The starting design was an 89-residue minibinder, modelled with its first helix and first strand lying against a DUF5666 domain-containing protein from an Acidobacteriota bacterium.

Starting binder: MTEDEIYEKIEKYATEIHEELTKYGFTNPYIDAVYFDEDGNIVLKFLAEFKGKPVTLYFEIIDDKIYIYAEDYGEYNMTFEELKELYEQ

Target, possibly a single domain of the full protein: MKPARVFRAIGLFLLLAGPSLHAACTSATAAGTFGFTTTGTLILPSGPVPVGAVGLITFQLNGDVSGNQDRSVGGIFAHETITGTRTVNRDCTISLLANVFDSSGTLVRTSTIAGVLVNNGKQIRGIFETVVLANGVSLDSVLTVDADRVQGHAQ

This is the structural model for those sequences.
């Protein structure tokens, strides 16, 4: 039998643990479903176009990613699905590879996204590093992502 | 234990606990915080759901064994099966 004193002193040990334990994130810190908004600009050969998206993304413990979004690019609307992979680093940075599919299940683009888990893993702040179309064409972008953990959403 | 060894141990047990909770019907488990007890042992706070209700659990890692504290019931030291039975009642 283990005494219950660990649960009375948890807050005190956090104060004594030092700075390195403030950034202790794991794969399980990011596990679950987040609602997100993407905003910013795609930089096309024809000029910059505004982008907005809202969606849901689920991070599995093993690093697998699934989700869906509603996206508007220059006013052209699409419903899309997402698959991918992600990595959570000890310093709470996160890397995401996102594969995006149209409503017929055809891959339309792949992106890499760099982010950070904040507020004890309840929020993600991110930025797109790459946007690569299915034909291999790379687009420049300034796109940011803000995500919040979805709570109380029962099975 | 080195800093690297601490992080490896946290990742190992976080993975194991997440898998066991899922197996026993706890949904959406995730780590809310990592602590150390007064003896320096790793404590993992998990939030989850069981049958749509919020669940708060602490997992103390002592000598490579997992000790479960079910905060909602004030009960300590059970198996994952006993934890499931506790929340089924």
């Amino acid at each position: 039998m283990k005494p219950a004193r660990v649960f009375r002193a948890i807050g005190l040990f956090l104060l004594l643990a030092g700075p390195s334990l403030h950034a202790a994130c794991t794969s399980a810190t990011a596990a679950g479903t987040f609602g997100f908004t993407t905003t910013g600009t795609l930089i096309l050969p024809s000029g910059p176009v505004p982008v907005g998206a809202v969606g849901l993304i689920t991070f599995q413990l093993n690093g697998d990613v699934s989700g869906n979004q509603d996206r508007s690019v220059g006013g052209i609307f699409a419903h899309e699905t997402i698959t991918g992979t992600r990595t959570v680093n000890r310093d709470c940075t996160i890397s995401l590879l996102a594969n995006v599919f149209d409503s017929s299940g055809t891959l339309v683009r792949t992106s890499t996204i760099a982010g950070v888990l904040v507020n004890n893993g309840k929020q993600i702040r991110g930025i797109f590093e790459t946007v690569v179309l299915a034909n291999g064409v790379s687009l420049d972008s300034v796109l940011t992502v803000d995500a919040d953990r979805v709570q109380g959403h029962a099975q | 234990m080195t800093e690297d060894e601490i992080y490896e141990k946290i990742e190992k047990y976080a993975t194991e606990i997440h898998e066991e909770l899922t197996k026993y019907g706890f949904t959406n488990p995730y780590i809310d915080a990592v602590y150390f007890d007064e003896d320096g042992n790793i404590v993992l706070k998990f939030l989850a759901e069981f049958k749509g209700k919020p669940v708060t659990l602490y997992f103390e890692i002592i000598d490579d064994k997992i000790y479960i504290y079910a905060e909602d019931y004030g009960e300590y030291n059970m198996t994952f099966e006993e934890l499931k039975e506790l929340y089924e009642q």

All structures and outcomes here were computed, and no affinity was measured.

Along the binder's first helix, D4, Y7, E11, T15 and H18 met a target surface formed by R90, A24, T26, S27 and L61. On its first strand, Y30, I31 and D32 met target R149, A28 and K122, respectively. Farther along the binder's sheet, several aromatic side chains rested on the target's N-terminal stretch. This design was the initial parent sequence, the best so far, on which each variant was built and against which it was judged.

E11→S shortened a glutamate in the binder's first helix that lay against target T26 and hydrogen-bonded to the side chain and backbone of S27. This variant was predicted to bind more weakly than the parent sequence. It could not be placed reliably on the target, but serine was probably too short to reach the same partners.

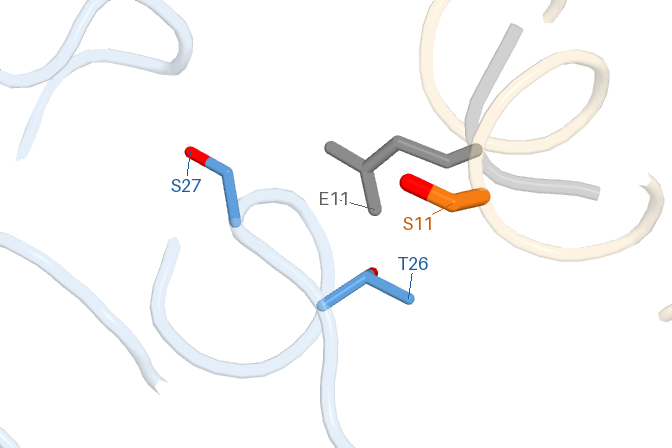
E11→S near target T26 and S27, with the old side chain gray, the new one orange and the target's residues blue. These views use one predicted model apiece and draw its polar contacts as dashes; the description keeps to bonds found in a majority of the models.

H18→W enlarged a ring farther along that helix, where histidine rested on target L61. The swap left the modelled hold on the target looser. No trustworthy arrangement emerged, so crowding by the bulky indole was only a possible cause.

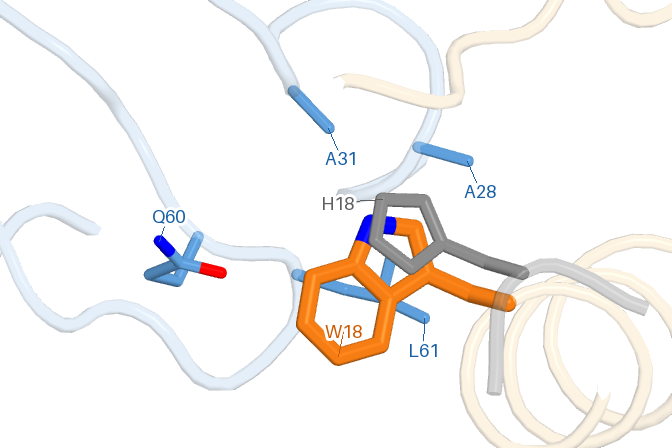
H18→W beside target A28, A31, Q60 and L61.

Y76→E put an acid on the binder's fifth strand, replacing a tyrosine that touched target K2 and F7. According to the prediction, the variant bound about as well as the parent sequence. The binder shifted and the glutamate found no lasting partner, suggesting that the tyrosine's contacts were dispensable. The swap was not kept.

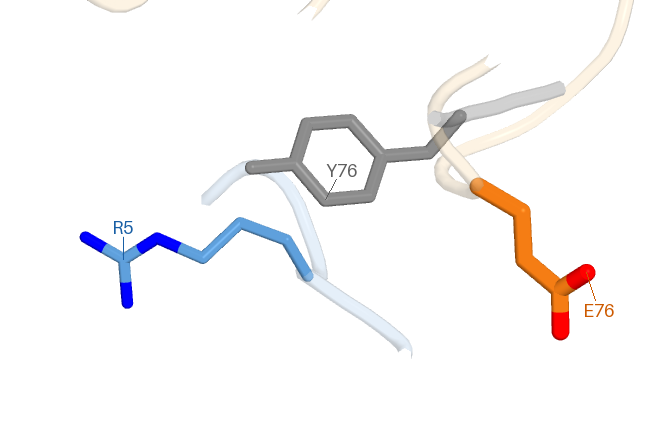
Y76→E near target R5, with the old binder laid onto the new pose.

Y30→D replaced the first-strand tyrosine that leaned on R149, in a strand of the target. The computed result was weaker binding, with no dependable placement of the binder. An acid might seem a natural partner for arginine, but aspartate probably could not replace the broad face that a ring offers it.

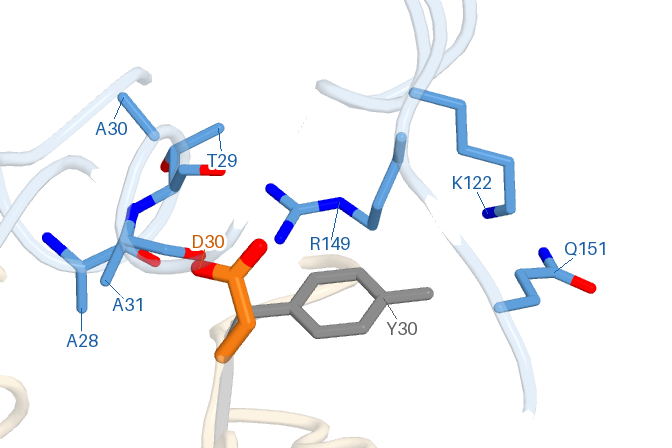
Y30→D laid onto the earlier design's pose, among target residues including A28, K122, R149 and Q151.

Y30→Q exchanged the same tyrosine, on target R149, for a neutral amide. With this swap, affinity was expected to fall. The new contacts were uncertain, but a loss without added charge suggested that the missing ring mattered.

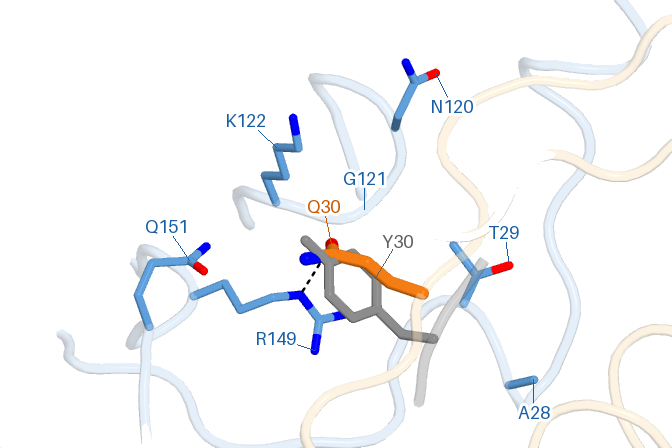
Y30→Q with nearby target residues, including N120, G121, K122 and R149.

F46→E changed a phenylalanine on the binder's second strand that had no consistent contact with the target. The variant bound less strongly than the parent sequence in the prediction, and its position was unresolved. Lost contacts did not explain this; a charge in place of a hydrophobic ring may have disturbed the binder's own packing.

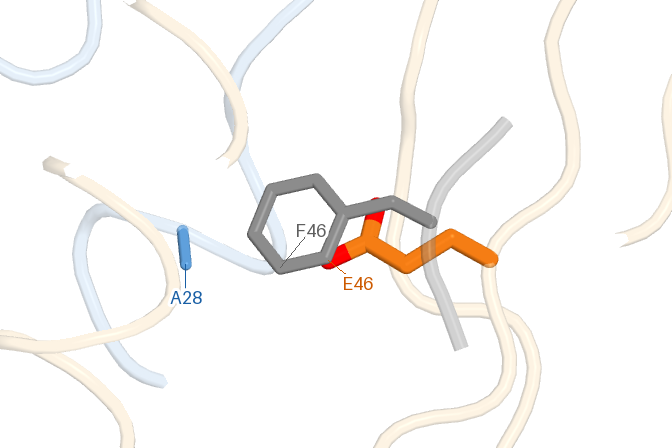
F46→E near target A28.

Y69→I traded a fourth-strand tyrosine, which sat against target F7, for a branched hydrophobic residue. This left the predicted grip about as it was. Without a reliable model of the complex, it was unclear whether isoleucine took over the contact or the contact mattered little. The parent sequence kept Y69.

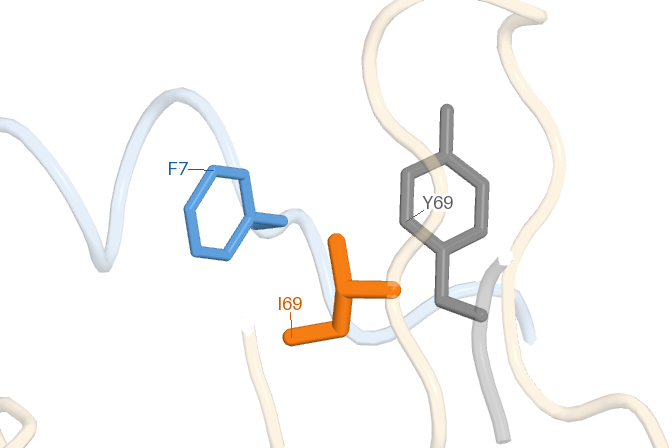
Y69→I beside target F7.

D4→T removed the acid near the start of the binder's first helix that formed a salt bridge with target R90. By the prediction, this variant bound worse than the parent sequence. Its geometry was uncertain, though loss of the charge pair was a plausible cause.

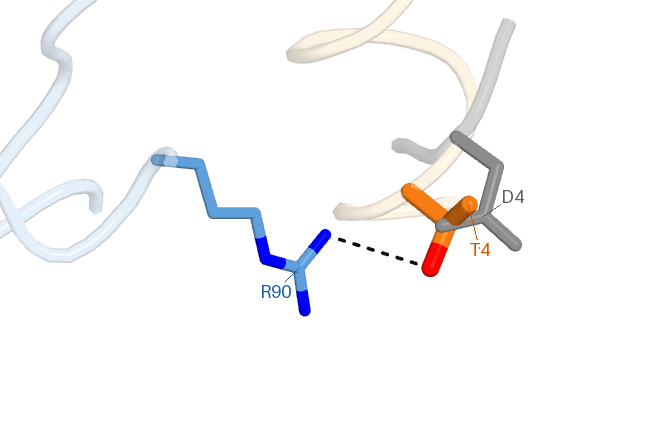
D4→T beside target R90.

D4→Q gave that same partner of target R90 a longer, neutral side chain. The swap was computed to impair binding, again without a settled placement. Glutamine can accept hydrogen bonds, so the two swaps together suggested that polarity alone could not stand in for aspartate's charge.

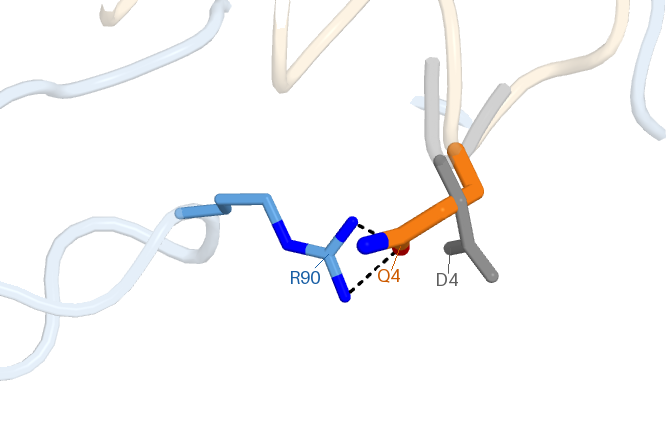
D4→Q beside target R90.

Y30→G took away the whole binder side chain that lay on target R149. Predicted affinity fell, and the new contacts could not be read with confidence. Glycine may have loosened the strand, but the simplest explanation covering aspartate, glutamine and glycine was the loss of aromatic packing.

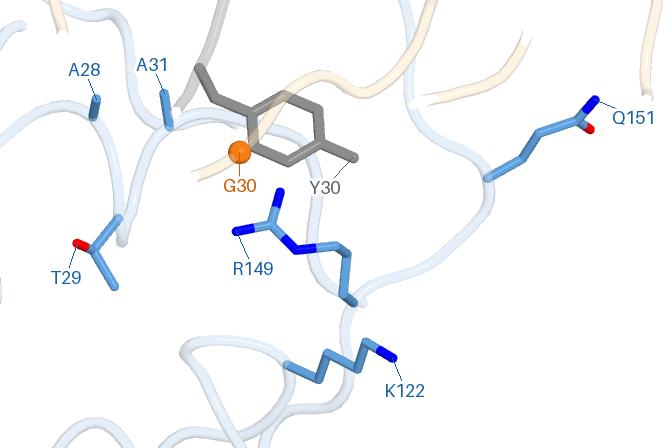
Y30→G among target A28, T29, A31, K122, R149 and Q151.

H18→E placed a negative charge where the binder's histidine met target L61. The variant was modelled as a weaker binder than the parent sequence, with no well-defined docking. A carboxylate is a poor neighbour for leucine; taken with the tryptophan result, this hinted that the site suited a modest, largely uncharged ring.

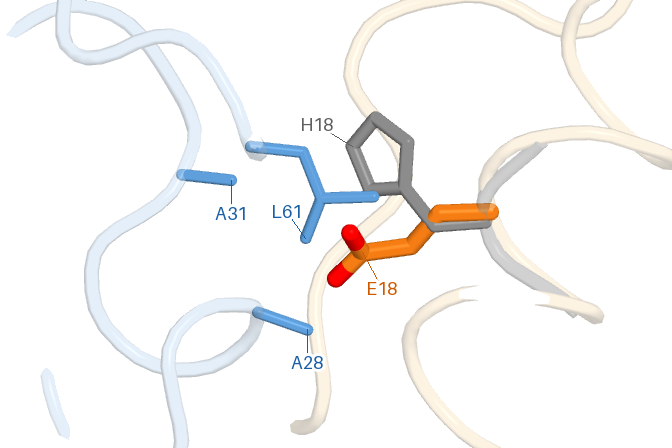
H18→E laid onto the earlier design's pose, near target A28, A31 and L61.

E3→G removed a first-helix side chain that had no regular partner on the target. The computed hold became looser, and the binder's placement was doubtful. Contacts offered no explanation, although glycine's flexibility could have frayed the helix next to binder D4.

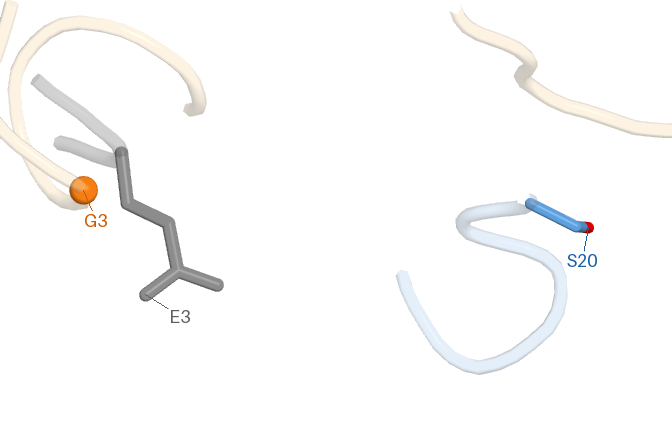
E3→G near target S20.

D32→S, made on the still unchanged starting sequence, replaced the first-strand aspartate that formed a salt bridge with target K122. According to the prediction, the variant bound far better, and it became the parent sequence. The binder shifted, and serine only grazed target N120. So faint a contact hardly explained the gain; perhaps a smaller, neutral residue let the strand settle without the cost of stripping water from a carboxylate. A salt bridge in a model need not be a net benefit.

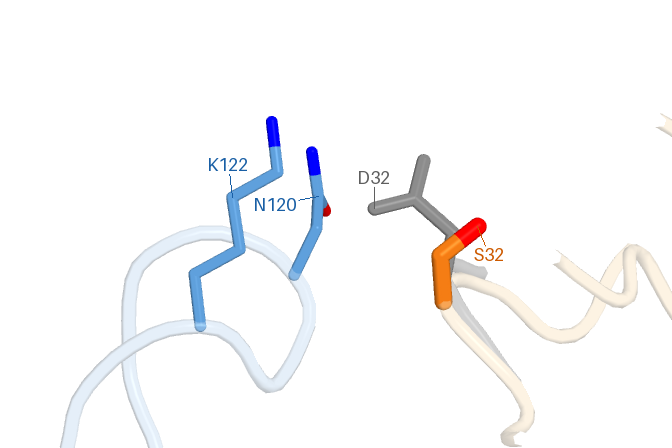
D32→S near target N120 and K122.

I31→Q changed the neighbouring binder residue, which in the new parent sequence nestled against target T26 and A28 and shared a backbone hydrogen bond with A28. The swap was predicted to improve binding and was carried forward with S32. Glutamine kept the packing and backbone bond with A28, while its side chain hydrogen-bonded to target T26 and T29 and its backbone to T29. The binder shifted again: its H18 gained contact with target A28, and its E11 lost the bond to the side chain of target S27. The amide probably suited this spot because it could pair with threonine hydroxyls, which isoleucine cannot do.

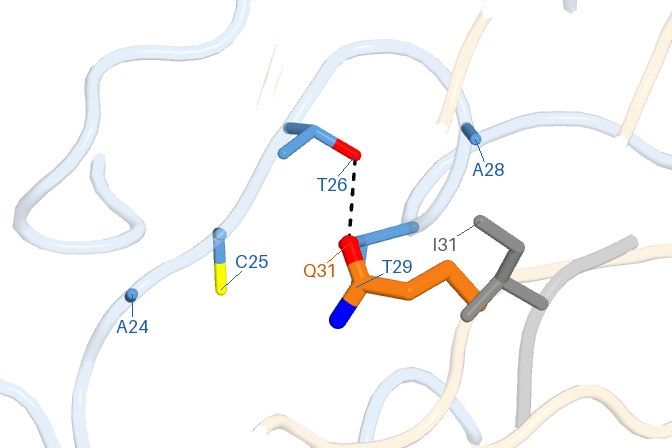
I31→Q among target A24, C25, T26, A28 and T29.

V55→A trimmed a valine on the binder's third strand that made no persistent target contact. Expected affinity held roughly steady. Alanine likewise found no partner, and although binder Y30 now touched target G121 and binder E49 touched target G152, these additions apparently counted for little. The swap was not retained.

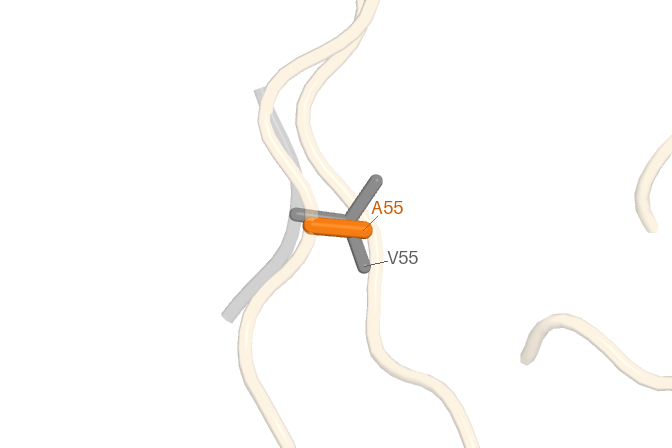
V55→A, with no target residue close enough to be drawn.

The best design overall was D32→S + I31→Q, which had a confidently modelled interface and was predicted to bind far better than the start.

Final binder: MTEDEIYEKIEKYATEIHEELTKYGFTNPYQSAVYFDEDGNIVLKFLAEFKGKPVTLYFEIIDDKIYIYAEDYGEYNMTFEELKELYEQ

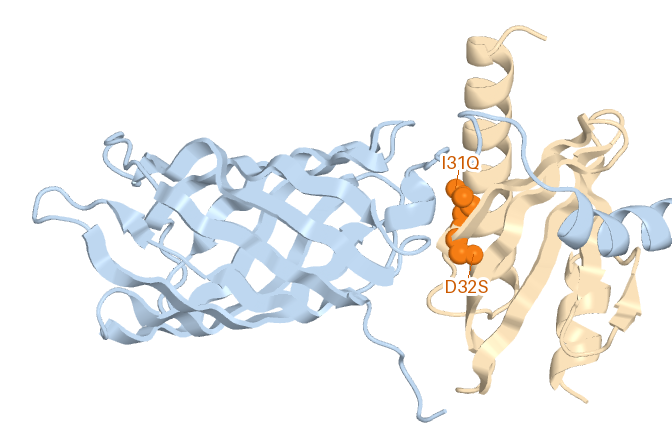
The whole final complex, with the target pale blue, the binder pale orange and the side chains from I31→Q and D32→S as orange spheres.

The predictions favored a binder whose first helix and first strand gathered around the target's A24 to T29 segment. On the helix, that meant an acid at position 4 for target R90, a glutamate at 11 long enough to reach the backbone of target S27, and histidine at 18 against target L61 and A28. On the strand, it meant an aromatic ring at 30 for target R149, an amide at 31 for target T26 and T29, and a small neutral residue at 32, even at the price of a salt bridge.

Binder positions 55, 69 and 76 tolerated the swaps tried but gained nothing from them. The predictions argued against neutralizing binder D4, shortening E11, putting bulk or an acid at H18, or removing the ring of Y30. They also disfavored glycine at binder position 3 and an acid at 46, where the original residues may have supported the fold that presented the interface.